The target is the bacterial protein YjdM, or possibly one domain of it.

Target sequence: MSTLPPCPKCHSEFTYEDGGVYICPECAHEWSTQAAAPAETAERVYRDSAGNVLQDGDTVTVIKDLKLKGSAGVIKMGTKVKNIRLVDSDHDIDCKIDGLGAMSLKSEFVKKV

Starting nanobody, numbered sequentially along the chain: QVQLQESGGGLVQAGGSLRLSCAASRSLDDIDEMNWYRQPPGMQRELVATITIEGVLFYADSVKGRFTISRDRARNTVYLQMNSLKPEDTGVYYCNALVRITGSDDTVGYWGQGTQVTVSS

Here is the predicted structure of the unmutated complex.
Amino acid sequence: MSTLPPCPKCHSEFTYEDGGVYICPECAHEWSTQAAAPAETAERVYRDSAGNVLQDGDTVTVIKDLKLKGSAGVIKMGTKVKNIRLVDSDHDIDCKIDGLGAMSLKSEFVKKV
Amino acid sequence: QVQLQESGGGLVQAGGSLRLSCAASRSLDDIDEMNWYRQPPGMQRELVATITIEGVLFYADSVKGRFTISRDRARNTVYLQMNSLKPEDTGVYYCNALVRITGSDDTVGYWGQGTQVTVSS
Repeated sequence: MSTLPPCPKCHSEFTYEDGGVYICPECAHEWSTQAAAPAETAERVYRDSAGNVLQDGDTVTVIKDLKLKGSAGVIKMGTKVKNIRLVDSDHDIDCKIDGLGAMSLKSEFVKKV
Repeated sequence: QVQLQESGGGLVQAGGSLRLSCAASRSLDDIDEMNWYRQPPGMQRELVATITIEGVLFYADSVKGRFTISRDRARNTVYLQMNSLKPEDTGVYYCNALVRITGSDDTVGYWGQGTQVTVSS
């Protein structure tokens, strides 16, 4: 029996791994053994406030106090944000900030550590 | 801080209905945009519906005519009424709030923990 993941498209259990990708022989679907990414996306380069290139898993810090509207509070300068995930959206970074939970921030508000 | 708590998910048969709720810890007047996203099994999270502070609505094509976003300002709660549910609507539904940074057009996003919706055939 295969211990590989079933095909996400047709749910076949006959999948196999070749060259860093999983392949379904039933529907010819291929997907990465790395983090599941959208099929093909435009290569987008994300830069922090200083122009440094950002990558998934990087650690960044908030470069200024982000005072939020109303009573929503402040995200303080120097707040460390670990293990970021870069996304193709209006906000560049999905992350989890201790004490604040799951959040999205623009890359211009952070600096790579 | 904005905290978001989703509820109303569950198991339902195809053709059925569910109403999701998202309770915010702050006044909806402090939130520029409330969104529902969903994440189908093994797929990326996708936008489902939007209500802006001005009351402008947006729906993904896959849900138009079946889903309705609404809000109750007195309860700081946003709803997603889901009718004529299909198996492909299965996924984790997330509430998302965009809050404006004072003195800027930029926002910060907050996410809830998600609520599971399963539609069986």

All structures and effects on binding are computed predictions, not measurements.

The first round makes T107E and G109I in the binder's CDR3, and they render it far less sticky in the prediction. Binder T107 hydrogen-bonds to target H91 through both side chain and backbone, while binder G109 pairs backbones with target S104. The variant has no reliable pose, so neither the added charge nor the branched side chain can be singled out.

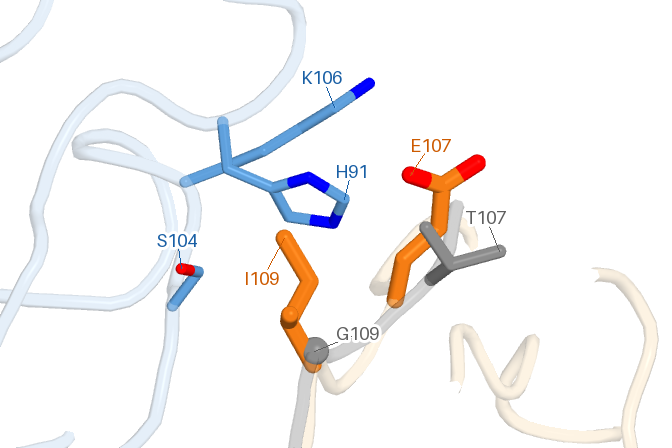
G109I and T107E are overlaid on the earlier pose near target H91, S104 and K106, with old side chains gray, new ones orange and target residues blue. These views use one predicted model apiece and draw its polar contacts as dashes; the text counts only contacts that most of the models share.

The next round combines R26L in CDR1 with G109H, and the predicted verdict is improved binding. Binder residue 26 trades its hydrogen bond and packing at target S71 for nonpolar contact with target A72. Binder H109 keeps the backbone pairing and adds a ring that lies against target H91 and S104. Either gain could matter, and both edits enter the running best.

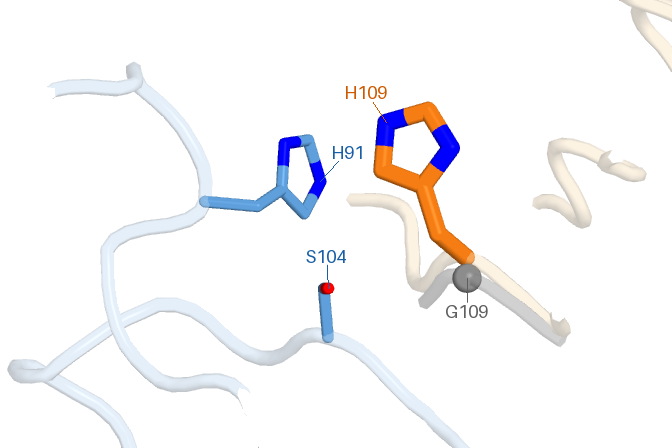
G109H is shown beside target H91 and S104.

The substitutions D32E in CDR1 and T107Q greatly reduce predicted affinity. Binder E32 preserves the salt bridge to target K69, but binder Q107 holds target H91 through its backbone alone. Threonine's short reach may place a hydroxyl where the longer glutamine cannot put its amide.

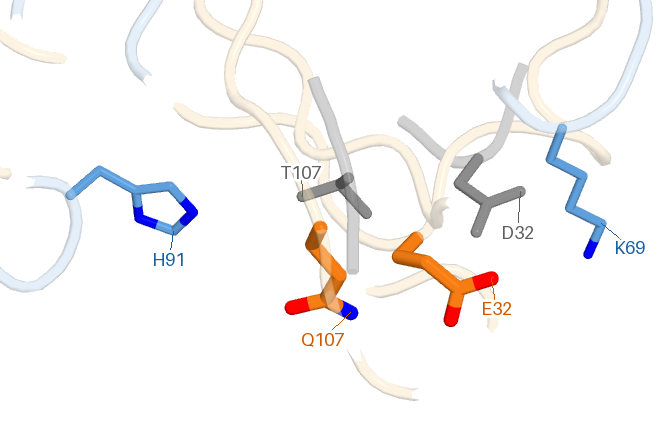
T107Q and D32E are shown with target K69 and H91.

Carrying D30Y in CDR1 and D106K in CDR3, the binder is severely impaired in modelled binding. Binder D30 rests on target G70, and binder D106 forms a salt bridge with target K106. Lysine would turn that attraction into repulsion, and tyrosine may crowd the glycine, but no dependable pose emerges to test either idea.

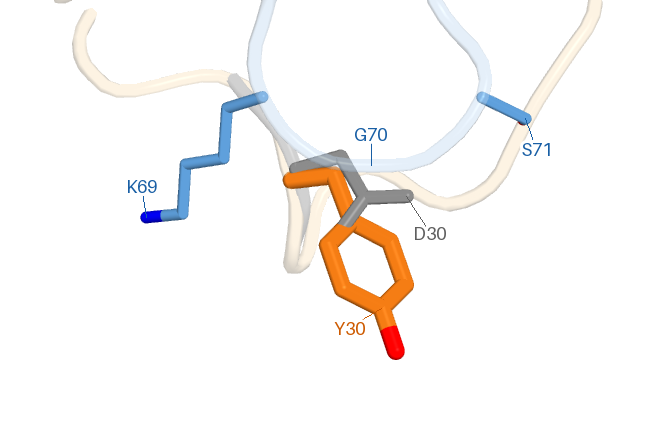
D30Y is overlaid on the earlier pose near target K69, G70 and S71.

The form with L26V and D106P is predicted to perform far worse than the running best. Valine shortens the side chain that meets target A72, while proline removes the charge facing target K106 and constrains CDR3. The model cannot place this variant with confidence.

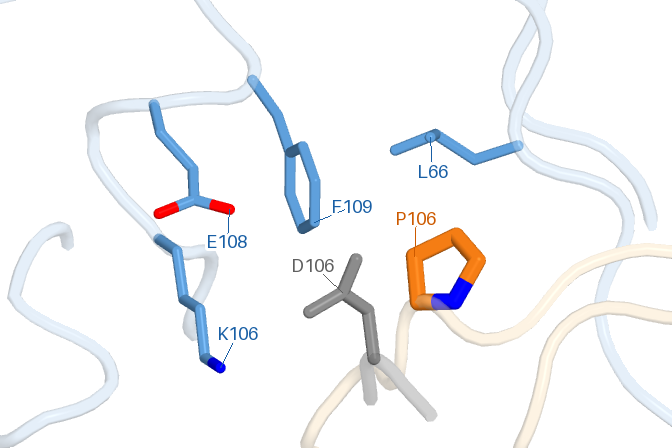
D106P is overlaid on the earlier pose near target L66, K106, E108 and F109.

Three CDR3 edits, S104L, D106S and Y110S, render the binder much less sticky in the model. Binder S104 has no lasting contact to lose, but the other edits remove the salt bridge and a ring that lies against target L68, L100 and M103. With no trustworthy pose, the cause remains open.

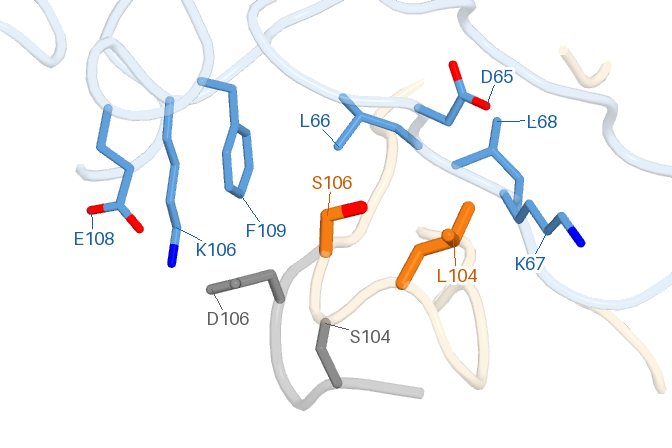
D106S and S104L are overlaid on the earlier pose near target L66, K67, L68, K106 and F109.

For L98I and D106Y, both in CDR3, the computed verdict is sharply worsened binding. Binder L98 only grazes target H91, and tyrosine replaces the small acid at binder position 106 with a bulky neutral ring. Again the pose is unresolved.

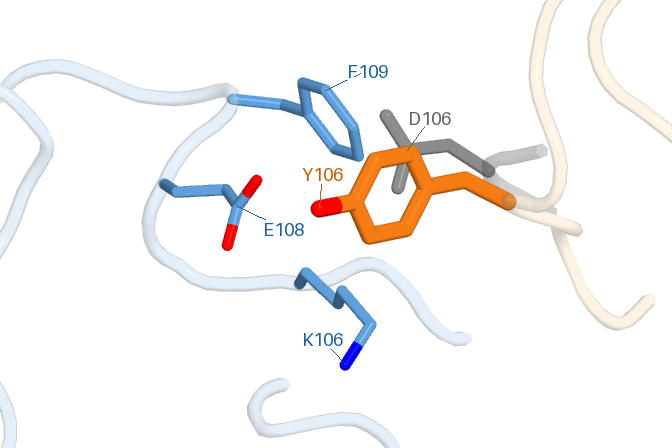
D106Y is shown with target K106, E108 and F109.

The CDR3 substitutions T102V, D106S and H109G are about neutral for predicted affinity. Binder V102 loses a side-chain hydrogen bond to target K67 but keeps the backbone pairing and adds contact with target L68. Binder S106 gives up the salt bridge, escapes the like charge of target E108 and still touches target F109. Binder G109 retains only its backbone bond. Gains may offset losses, and the salt bridge appears dispensable in this combination. The running best is unchanged.

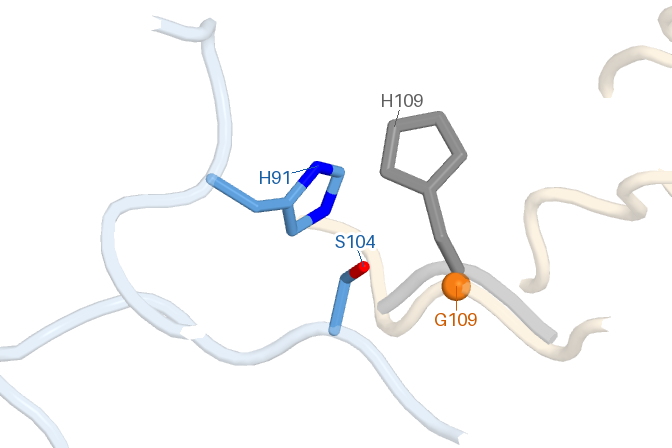
H109G is shown beside target H91 and S104.

Carrying L98F and V108I in CDR3, the binder is expected to be greatly impaired. Binder V108 nestles among target L68, M103 and L105. An extra carbon might overfill this hydrophobic site, but the pose is uncertain and the phenylalanine could also be responsible.

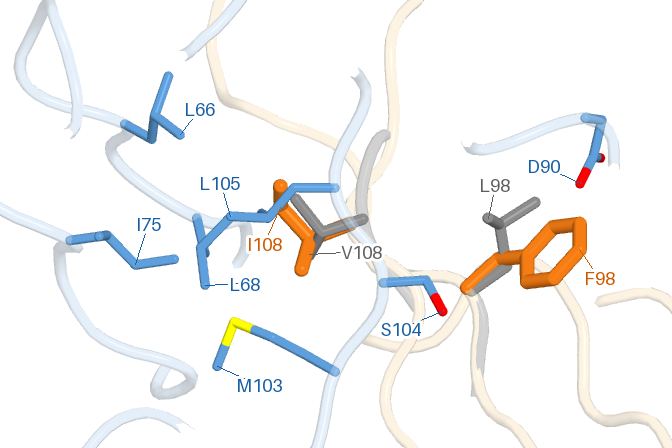
V108I and L98F are shown with target L66, L68, I75, M103 and L105.

The L26V and D106Y form performs far worse than the running best in the prediction. It shortens the contact with target A72 and puts a ring opposite target K106, yielding no settled pose. Both edits have fared poorly with other partners, but neither has been tried alone.

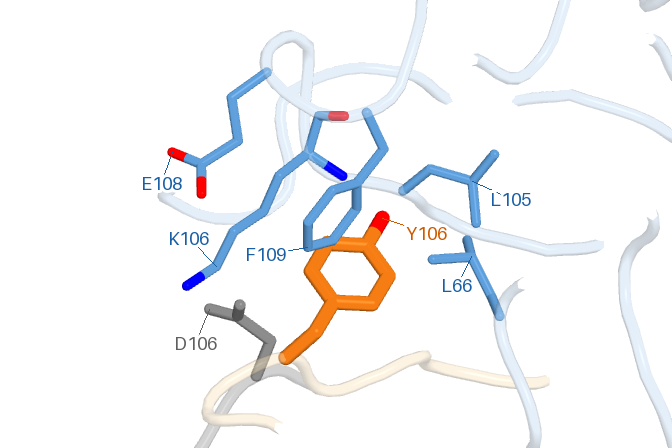
D106Y is overlaid on the earlier pose near target L66, L105, K106, E108 and F109.

Together, L98F, I101V and T107A in CDR3 make the binder less sticky in the model. Binder F98, like the leucine, hardly reaches target H91. The shorter binder V101 keeps target L66 but loses F109, and binder A107 lacks the hydroxyl that bonds to target H91. Binder D106 also switches from target K106 to K64. The lost packing and hydrogen bond plausibly share the cost.

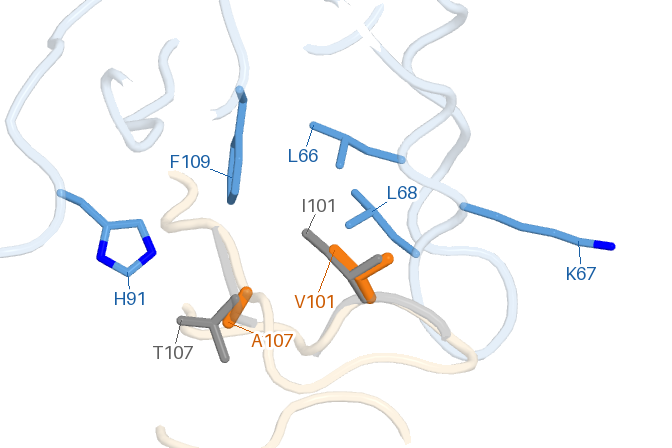
I101V and T107A are shown with target L66, K67, L68, H91 and F109.

With T107Q, H109S and Y110V, the predicted verdict is much worsened binding. Binder Q107 again lacks the side-chain bond to target H91, and binder S109 touches target S104 but no longer H91. Binder V110 merely brushes target A102 and M103, giving up the tyrosine's packing and its hydrogen bond to target A72. The weakened hold on target H91 echoes earlier losses, though it is not isolated.

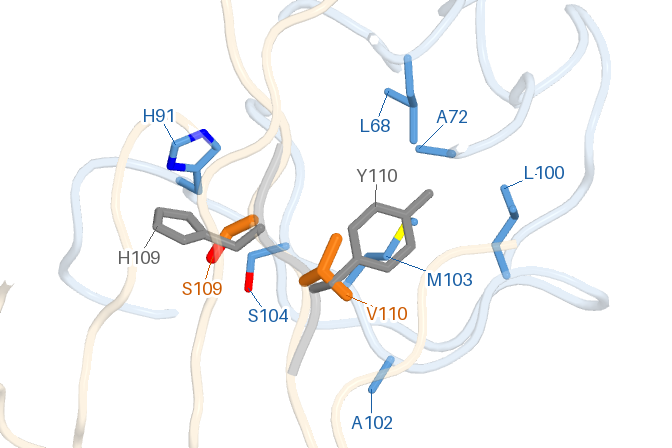
H109S and Y110V are shown with target L68, A72, H91, L100, M103 and S104.

The substitutions I31V in CDR1, T52N in CDR2 and Y110S enhance predicted affinity. Binder positions 31 and 52 make no persistent contact before or after, and binder S110 only skims target A102 and M103. Binder D106 gains a salt bridge to target K64, while binder D32 loses its bridge to target K69. These contacts do not explain the gain, but the tyrosine is evidently not essential. All three edits carry forward.

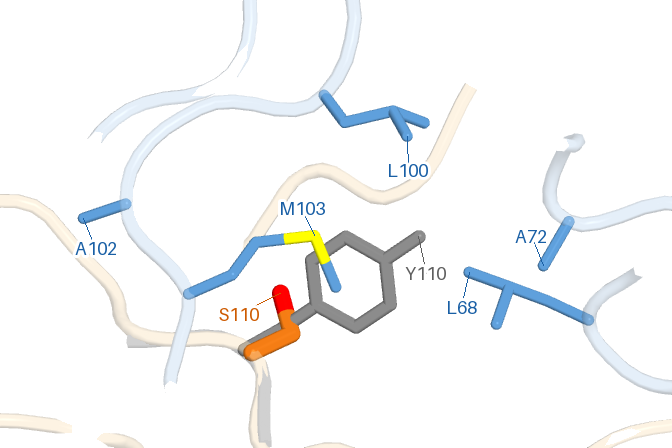
Y110S is shown with target L68, A72, L100, A102 and M103.

Carrying V99I and S104L in CDR3, the binder improves on the running best in modelled binding. Binder V99 scarcely touches target L68 and K69, whereas the longer isoleucine reaches target A72. Binder L104 settles against target F109, where serine made no steady contact. The bridge to target K64 disappears, but the added nonpolar contact probably outweighs it, and both edits are kept. S104L, D106S and Y110S, so poor as a trio, have now each appeared in a design that holds level or improves, which suggests that context matters.

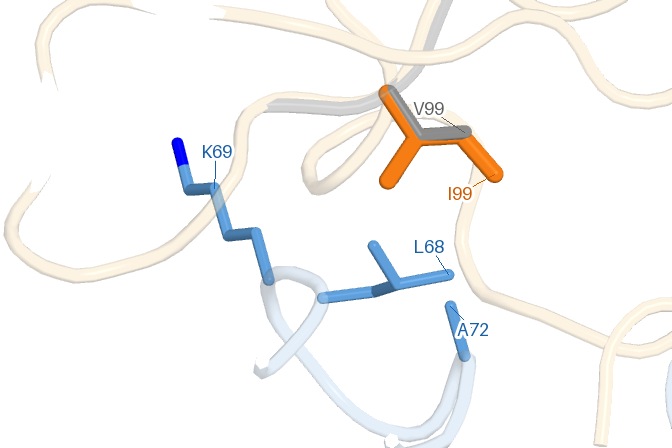
V99I is shown with target L68, K69 and A72.

The form with D29E in CDR1, T107Q and H109L is computed to perform far worse than the running best. Binder D29 makes only glancing contact with target K69, while the other edits replace both the hydroxyl and the ring that meet target H91. No reliable pose results.

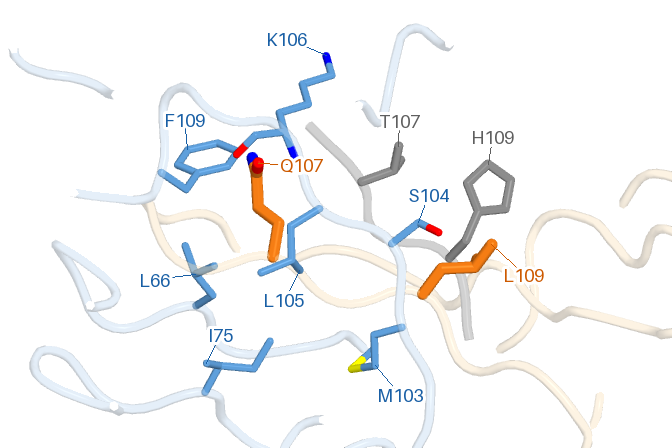
H109L and T107Q are overlaid on the earlier pose near target M103, S104, L105 and K106.

The edits D106K and T107S render the binder far less sticky in the prediction. Lysine brings a positive charge toward target K106, and serine keeps the hydroxyl used for target H91 but drops threonine's methyl. Without a credible pose, their effects cannot be separated.

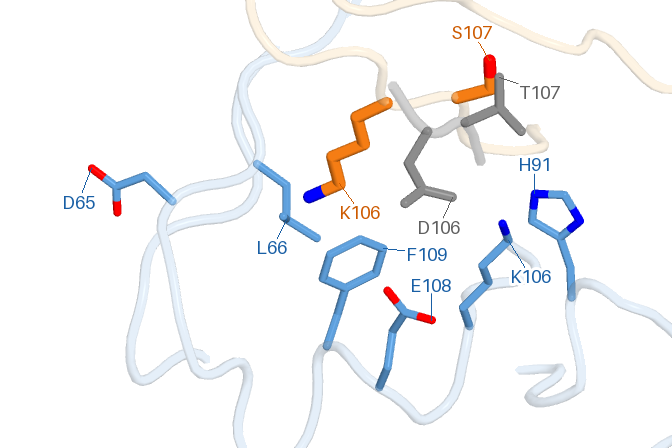
D106K and T107S are overlaid on the earlier pose near target H91, K106, E108 and F109.

The best design overall carries R26L, I31V, T52N, V99I, S104L, G109H and Y110S. It is predicted to bind far better than the start, with a confidently modelled interface.

Final sequence: QVQLQESGGGLVQAGGSLRLSCAASLSLDDVDEMNWYRQPPGMQRELVATINIEGVLFYADSVKGRFTISRDRARNTVYLQMNSLKPEDTGVYYCNALIRITGLDDTVHSWGQGTQVTVSS

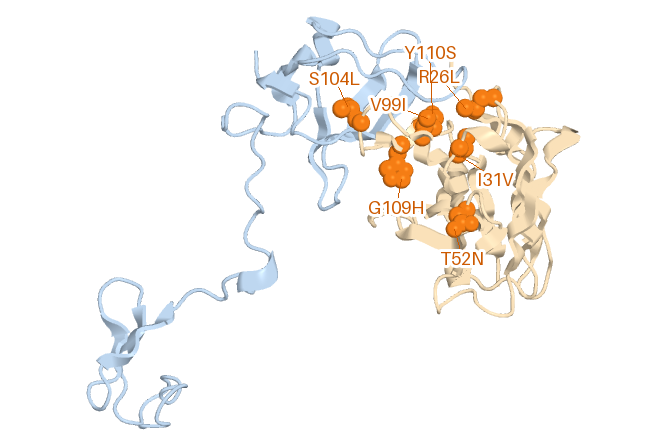
The final complex shows the target in pale blue, the binder in pale orange and side chains that differ from the start as orange spheres.

The predictions favor an interface carried by CDR3 and the adjoining framework, with binder R100, T102, H109 and W111 pairing backbones with target K69, K67, S104 and A102. Around these bonds they favor aliphatic side chains: binder I99 against target A72, binder I101 against target L66 and F109, binder L104 against target F109, and binder V108 among target L68, M103 and L105. Target H91 appears best served by threonine at binder position 107, with histidine at 109 a suitable but optional neighbor. Binder position 106 suits aspartate facing target K106, or serine in one combination, while position 110 can be small.

The changes to avoid, all judged alongside other edits, are replacing binder T107 or L98, enlarging binder V108, shortening binder L26 or I101 to valine, and placing lysine, proline or tyrosine at binder position 106.